Biochemist: The target is an SCP2 domain-containing protein from Mycobacteriales.

Target sequence: MLAFTDPTDLRKFVGGIFEKAYLDEKLGPKLTATGAVLLVSCHDPVCEVVLDMPNNKVYSSVAEGGVTPNATLRMSSEDANKFWQGKLNMTMALTKGTVKAEGQIMKVLKLVPSTKFLFPIYIQDLKDAGREDLIA

Starting nanobody: QVQLAESGGGLVQPGGSLRLSCSASGGDSPLLVMGWYRQAPGKQRELVASILVVGRVETNYADSVKGRFTISRDNVEKRVYLEMNNLKPEDTAVYYCNAFDNFDEYWGQGTQVTVSS

This is the structural model for those sequences.
Amino acid sequence: MLAFTDPTDLRKFVGGIFEKAYLDEKLGPKLTATGAVLLVSCHDPVCEVVLDMPNNKVYSSVAEGGVTPNATLRMSSEDANKFWQGKLNMTMALTKGTVKAEGQIMKVLKLVPSTKFLFPIYIQDLKDAGREDLIA
Amino acid sequence: QVQLAESGGGLVQPGGSLRLSCSASGGDSPLLVMGWYRQAPGKQRELVASILVVGRVETNYADSVKGRFTISRDNVEKRVYLEMNNLKPEDTAVYYCNAFDNFDEYWGQGTQVTVSS
């Protein structure tokens, strides 16, 4: 129901909230310090976004970035959208296997509790883009 | 709230071994990650090792302890262990158990490890 309708939605909204997170005074340095190049790989639709945290960059694909991810999260696009609205519990999703974590994911997962303040910002980004269809 | 209790610290000679244990109790939601940090006098607290406590075993180690320290979990007993081998004087610190769930981060009170001849 809340799955992205276009593969580019992932880069636009999830990539977009990370661009804002990079600029945050407290979270930005923590993201940089992870050393993570995180691939978020979704299905339904098939899409991806690459979060190059040391360089504070976002790419629409591994090929676009020319970088090698050292951490990967795999999930449905619906779950990616729900996470940023505070509607997905990462612990439960990993327990059930609906989100799969690979590689050096521990440094990234440490930041999950720190992302809560971004949830209303992400929801506003959906509204600003006329995408109330994606709001949970 | 989640409570973390460390044990296993002590005094050991260089080259020796210790095993730290941390147990978690309480709390309303399952933990996501557990691990160990350490702080030497006059230094900042630093990560030693962490382990994912749901799903596949995934670990992360500080470079300074790779090959010497091993973190492991016992999810039934809600415990994590740090096996510390080939200890060096620079490993002397208070070791803190750390954990977080989706919402909050938790710390133990710490256990002293002293490596001295």
């Amino acid at each position: 129901m809340l799955a992205f309708t276009d593969p580019t939605d992932l880069r636009k909204f999830v990539g977009g909230i990370f661009e804002k997170a990079y600029l945050d005074e407290k979270l930005g340095p923590k993201l940089t310090a992870t050393g993570a190049v995180l691939l978020v790989s979704c299905h339904d639709p098939v899409c991806e976004v690459v979060l190059d945290m040391p360089n504070n960059k976002v790419y629409s694909s591994v090929a676009e970035g020319g970088v090698t991810p050292n951490a990967t999260l795999r999930m449905s696009s619906e779950d990616a959208n729900k996470f940023w609205q505070g509607k997905l519990n990462m612990t439960m999703a990993l327990t059930k296997g609906t989100v799969k974590a690979e590689g050096q994911i521990m440094k990234v997962l440490k930041l999950v509790p720190s992302t809560k303040f971004l949830f209303p910002i992400y929801i506003q980004d959906l509204k600003d883009a006329g995408r109330e269809d994606l709001i949970a | 709230q989640v409570q973390l209790a460390e044990s296993g610290g002590g005094l050991v000679q260089p080259g020796g071994s210790l095993r730290l244990s941390c147990s978690a109790s309480g709390g309303d939601s399952p933990l996501l990650v557990m691990g160990w940090y350490r702080q030497a006098p006059g230094k900042q607290r630093e990560l030693v090792a962490s382990i994912l406590v749901v799903g596949r075993v995934e670990t992360n180690y500080a470079d300074s302890v790779k090959g010497r320290f091993t973190i492991s979990r016992d999810n039934v007993e809600k415990r994590v262990y740090l096996e510390m081998n080939n200890l060096k004087p620079e490993d002397t610190a208070v070791y803190y158990c750390n954990a977080f769930d989706n919402f909050d981060e938790y710390w133990g009170q710490g256990t002293q490890v002293t490596v001295s001849s």

Structural biologist: All the structures and binding outcomes here are computed predictions, not measurements.

Biochemist: What does F103V do, numbering the nanobody sequentially?

Structural biologist: Phe103, in CDR3, hydrogen-bonds through its backbone to target Lys116. The candidate scores level with the start, which remains the template. Valine only grazes target Pro113 and Lys116, so the aromatic ring seems dispensable.

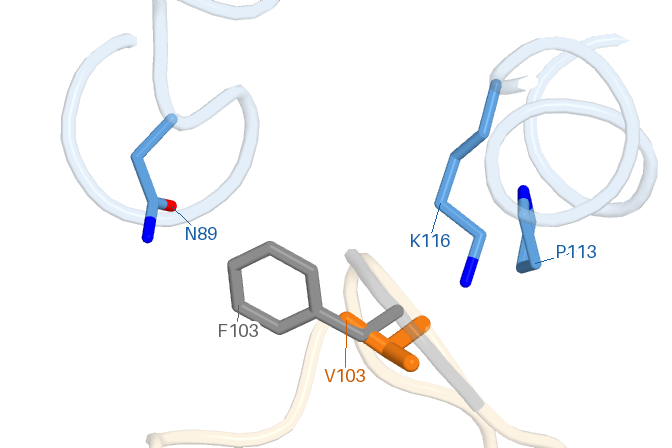
F103V beside target Asn89, Pro113 and Lys116, with the old side chain gray, the new one orange and the target's residues blue. These views use one predicted model apiece and draw its polar contacts as dashes; a bond that most other predictions lack is treated as absent in the text.

Biochemist: And V54H with N102K?

Structural biologist: Val54, in CDR2, rests on target Leu94. Asn102, in CDR3, lies against target Asn89 and hydrogen-bonds to the Met90 backbone. The pair brings a large predicted loss, with no reliable binding geometry. Lysine may be too long for that hydrogen bond, or histidine too polar for the leucine.

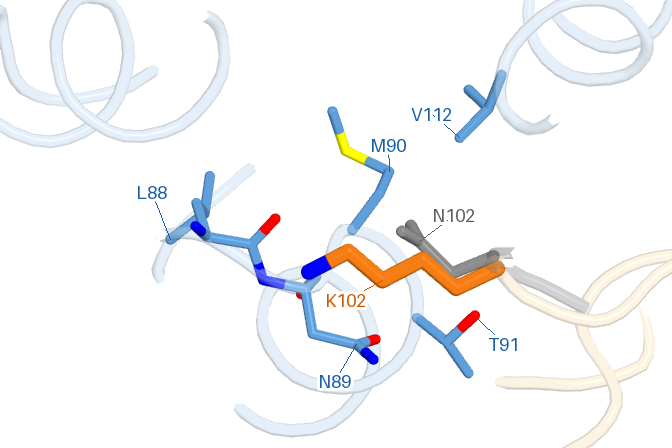
N102K, laid onto the earlier pose, near target Asn89, Met90 and Thr91.

Biochemist: What about V33I?

Structural biologist: Val33, in CDR1, contacts target Met106. The calculation favors this candidate, and it becomes the template. Isoleucine keeps Met106 and reaches Leu109 and Lys110, probably filling space along that helix with its extra carbon. That apparently outweighs some lost contacts, including binder Glu105's salt bridge to target Lys110.

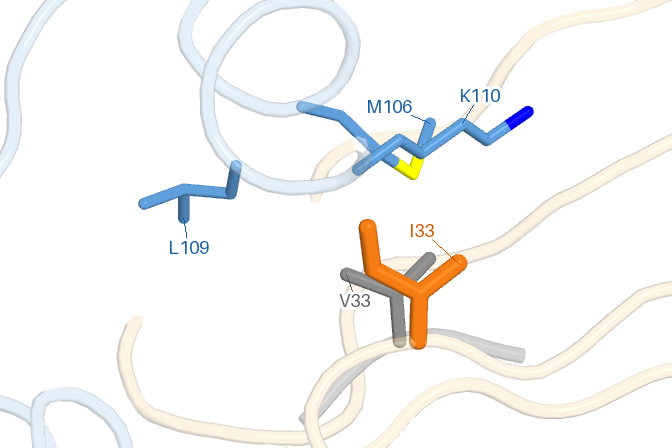
V33I with target Met106, Leu109 and Lys110.

Biochemist: How do L32Y and F100W fare together?

Structural biologist: Leu32, in CDR1, sits against target Thr91 and Leu109, and Phe100, in CDR3, against target Lys110. The candidate scores far below the template. Tyrosine adds a hydrogen bond to the target's Leu109 backbone, and tryptophan reaches Pro113. However, binder Pro30 leaves target Met92, binder Ser50 leaves target Met106, and binder Arg56 loses its bond to the target's Ala101 backbone. The bigger rings may push neighboring loops out of place.

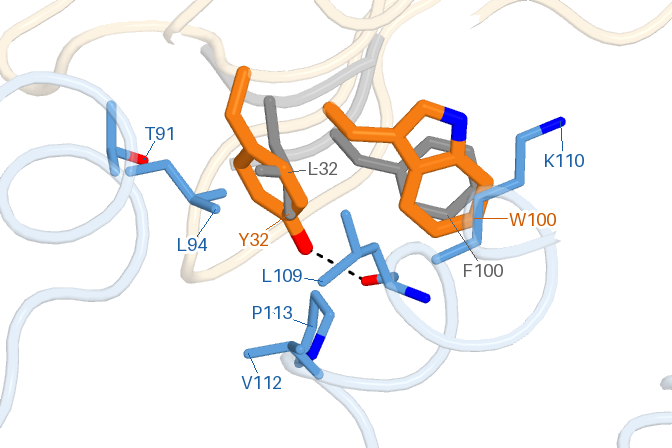
L32Y and F100W among target Thr91, Leu109, Lys110 and Pro113.

Biochemist: What happens with L31Q and T59G?

Structural biologist: Leu31, in CDR1, brushes target Thr91, and Thr59, in CDR2, brushes target Met106. The result is a predicted loss. Gln31 makes a backbone hydrogen bond to Thr91 and a few contacts appear elsewhere, but Gly59 has no stable partner, and the same Ser50 and Arg56 contacts disappear. Glycine might loosen CDR2, though neither mutation is isolated.

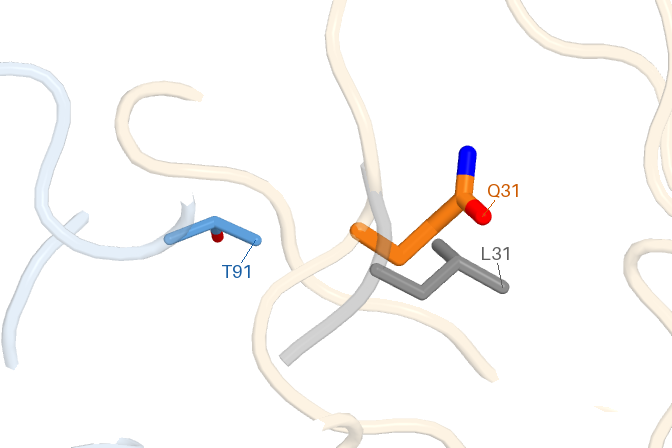
L31Q next to target Thr91.

Biochemist: And the combination of L32P, L52I and F103Y?

Structural biologist: Leu32 contacts target Thr91 and Leu109, CDR2's Leu52 skims target Ile105, Met106 and Leu109, and Phe103 has its backbone bond to target Lys116. This is strongly disfavored by the calculation, which cannot place the nanobody with confidence. Proline could distort CDR1, but any of the three may contribute.

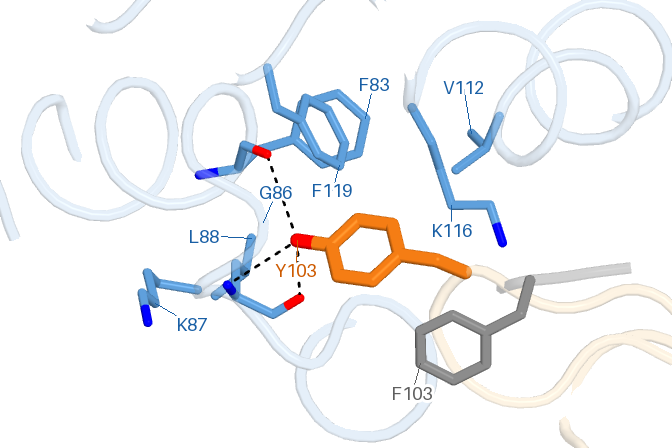
F103Y near target Leu88, Val112, Lys116 and Phe119.

Biochemist: What does P30T do alone?

Structural biologist: Pro30, in CDR1, nestles against target Thr91 and Met92. The candidate scores below the template. Threonine retains only Thr91, and again binder Ser50 parts from target Met106 and binder Arg56 from target Ala101. Perhaps its branched side chain shifts how the nanobody sits.

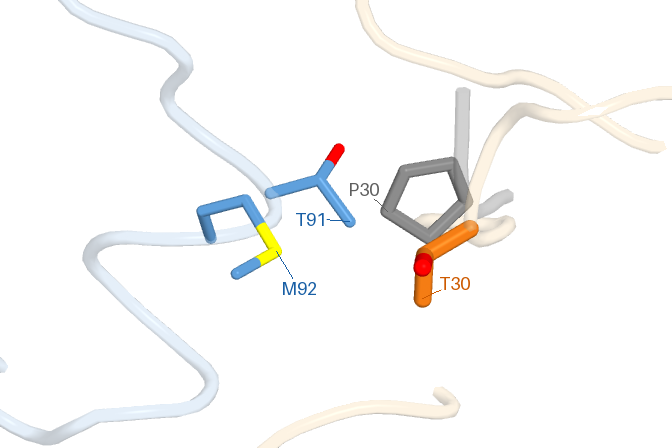
P30T with target Thr91 and Met92.

Biochemist: How about I51W plus N102I?

Structural biologist: Ile51, in CDR2, has only a glancing contact with target Met106, while Asn102 engages target Asn89 and the Met90 backbone. The predicted loss is large, and no dependable pose emerges. Isoleucine's side chain cannot hydrogen-bond as asparagine's does, though bulky tryptophan could also disturb the base of CDR2.

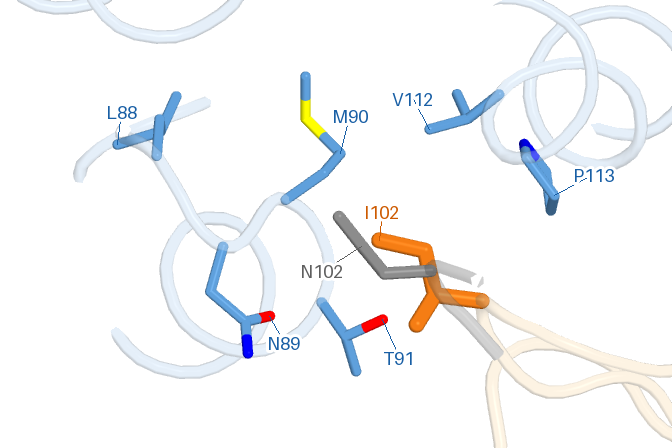
N102I near target Asn89, Met90 and Thr91.

Biochemist: What comes of pairing F100I with F103V?

Structural biologist: Phe100 leans on target Lys110, and Phe103 bonds through its backbone to target Lys116. Together they give a predicted gain, and both enter the template. Ile100 contacts Lys110 and Pro113, while Val103 keeps the backbone bond. The tryptophan reached Pro113 too, so compact shape may matter more than that contact. F103V was neutral earlier, which hints at Ile100, but that was on another template.

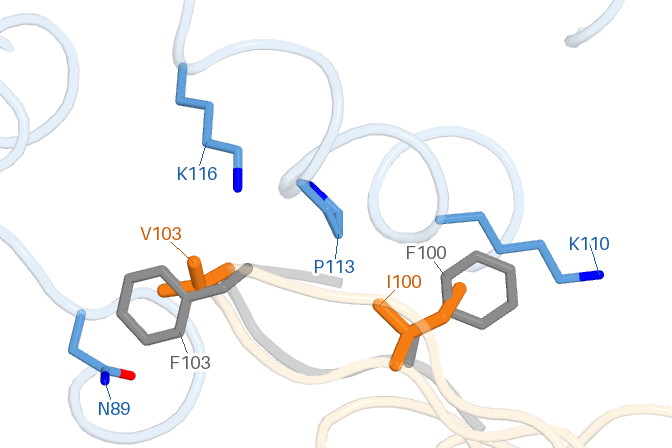
F100I and F103V with target Lys110, Pro113 and Lys116.

Biochemist: And V57E?

Structural biologist: Val57, in CDR2, has no lasting contact with the target. The score is essentially unchanged, so the template stays. Glutamate finds no partner either, which probably explains why the charge is tolerated.

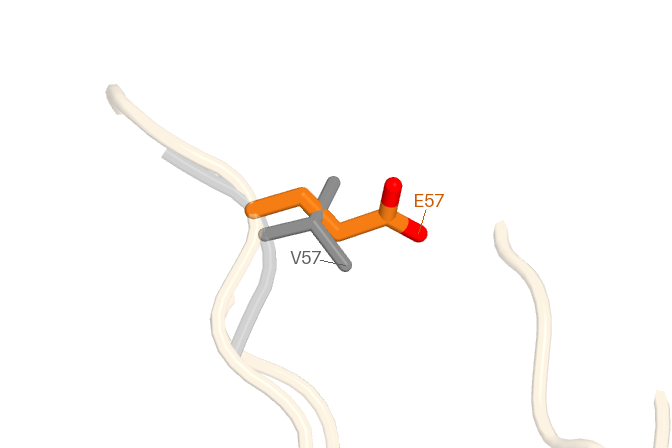
V57E, with no target residue close enough to be drawn.

Biochemist: What if I33V and V103F restore those starting residues?

Structural biologist: Ile33 spans target Met106, Leu109 and Lys110, and Val103 has the backbone bond to target Lys116. The calculation disfavors the reversal. Phe103 preserves its bond, but Val33 reaches only Met106. Hydrogen bonds also vanish between binder Ser50 and target Lys110, and between binder Arg56 and the target's Gly103 backbone. The shorter residue at 33 is the likelier cause, given the earlier single mutations.

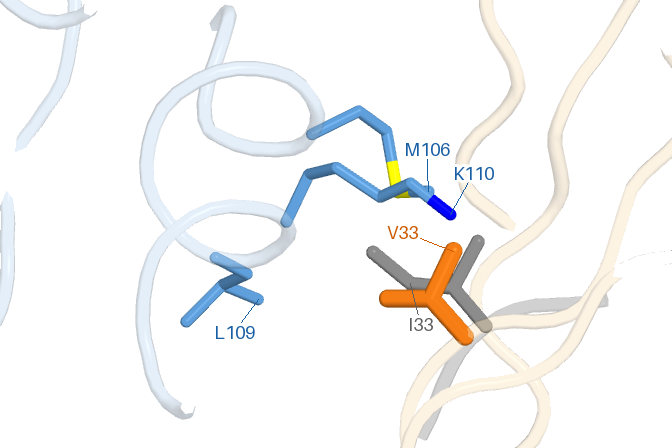
I33V beside target Met106, Leu109 and Lys110.

Biochemist: How do G55I, V57E and D101R work together?

Structural biologist: Gly55 and Val57, in CDR2, make no persistent target contact, and Asp101, in CDR3, just grazes target Pro113. The candidate scores above the template and replaces it, carrying all three forward. Ile55 now covers target Leu94, Glu57 remains free, and Arg101 brushes target Thr91. Binder Asn102 adds a backbone bond to Thr91, and binder Val103 settles against target Val112 and Lys116. Burying the hydrophobic leucine is a plausible reason, although the credit cannot be divided.

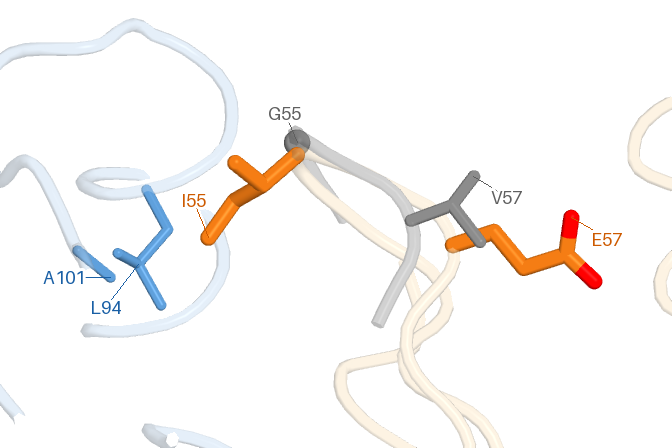
G55I and V57E, with target Leu94 and Ala101.

Biochemist: What about R56Y with N102S?

Structural biologist: Arg56 hydrogen-bonds to the backbone of target Ala101 and Gly103, while Asn102 engages target Asn89, Met90 and Thr91. A large predicted loss follows, and the nanobody docks differently. Tyr56 lands on target Pro113, and Ser102 bonds to the target's Ala101 backbone. Removing both polar anchors probably leaves too little to hold the original orientation.

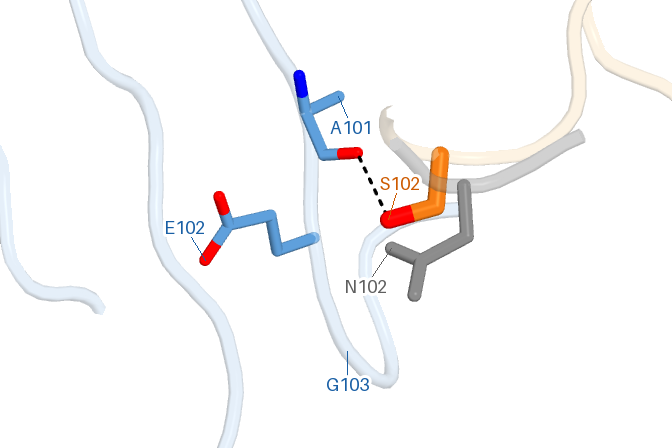
N102S, with the old binder laid onto the new pose, near target Ala101, Glu102 and Gly103.

Biochemist: And P30S with T59I?

Structural biologist: Pro30 now contacts target Met92, and Thr59 skims target Met106. The calculation shows no real preference, so neither mutation is kept. Ser30 merely brushes target Thr91, and Ile59 stays marginal. Giving up Met92 costs little here, so the earlier threonine result may reflect its shape or the different template.

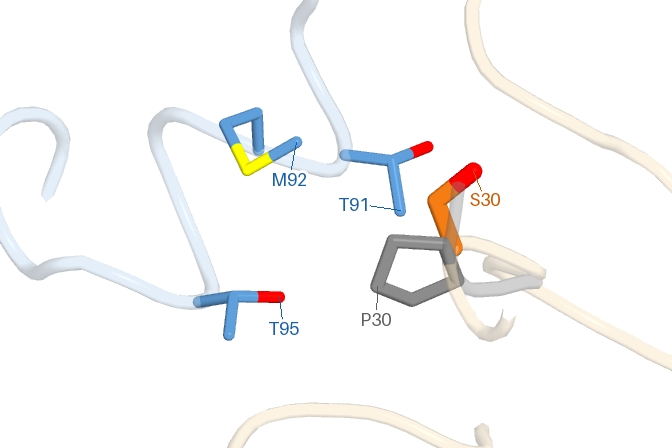
P30S near target Thr91, Met92 and Thr95.

Biochemist: What does R101I change?

Structural biologist: Arg101 is only in light contact with target Thr91. This candidate scores about the same as the template, which is retained. Isoleucine touches just as lightly, and binder Pro30 regains Thr91. A positive charge at 101 therefore seems unnecessary.

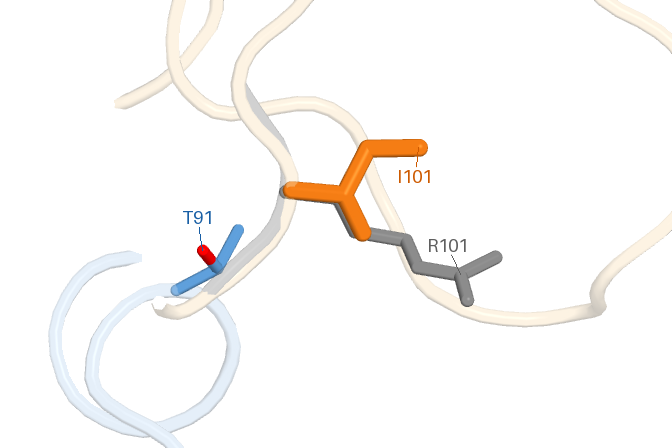
R101I next to target Thr91.

Biochemist: How do L52P and I55L fare?

Structural biologist: Leu52 grazes target Met106 and Leu109, and Ile55 covers target Leu94. The pair is heavily disfavored by the calculation. Pro52 meets Met106, Leu55 touches Leu94 and Leu109, and binder Glu57 bonds to the backbone of target Ile105 and Met106. But binder Arg56 loses its backbone partners, and binder Leu32 leaves target Thr91. Proline may reshape CDR2, trading useful contacts for poorer ones.

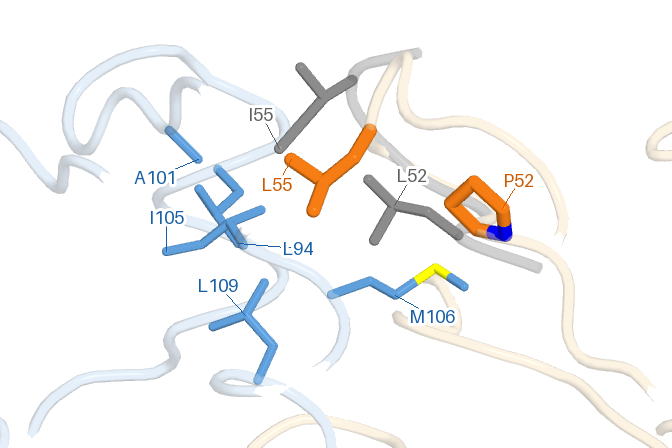
I55L and L52P among target Leu94, Ile105, Met106 and Leu109.

Biochemist: Which design comes out best overall?

Structural biologist: The one carrying V33I, G55I, V57E, F100I, D101R and F103V. It scores far above the start, with a confidently modelled interface.

Final nanobody: QVQLAESGGGLVQPGGSLRLSCSASGGDSPLLIMGWYRQAPGKQRELVASILVVIREETNYADSVKGRFTISRDNVEKRVYLEMNNLKPEDTAVYYCNAIRNVDEYWGQGTQVTVSS

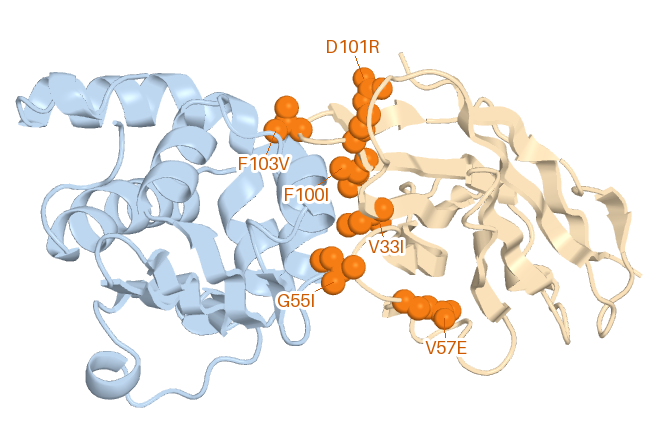
The whole final complex, with the target pale blue, the binder pale orange and the side chains that differ from the start as orange spheres.

Biochemist: So what does this target want from a binder?

Structural biologist: The predictions favor aliphatic side chains against its helices. The clearest case is binder Ile33 on target Met106, Leu109 and Lys110. Around it, Leu32 meets target Thr91 and Leu109, Val54 and Ile55 cover target Leu94, Ile100 meets target Lys110 and Pro113, and Val103 meets target Val112, Lys116 and Phe119.

They also favor keeping polar groups that reach the target's backbone: binder Arg56 for Ala101 and Gly103, and binder Asn102 for Met90 and Thr91. Every candidate replacing either scores far lower, though always with a second mutation. Binder Ser50 hydrogen-bonds to target Lys110, and binder Asp104 forms a salt bridge with target Lys116, but neither is probed by mutation. Binder positions 57 and 101 appear tolerant.

The predictions argue against threonine at binder position 30 and, from combined mutations only, against bulkier rings at 32, 51 and 100 or proline at 32 and 52. New contacts do not seem to pay when they displace the existing anchors.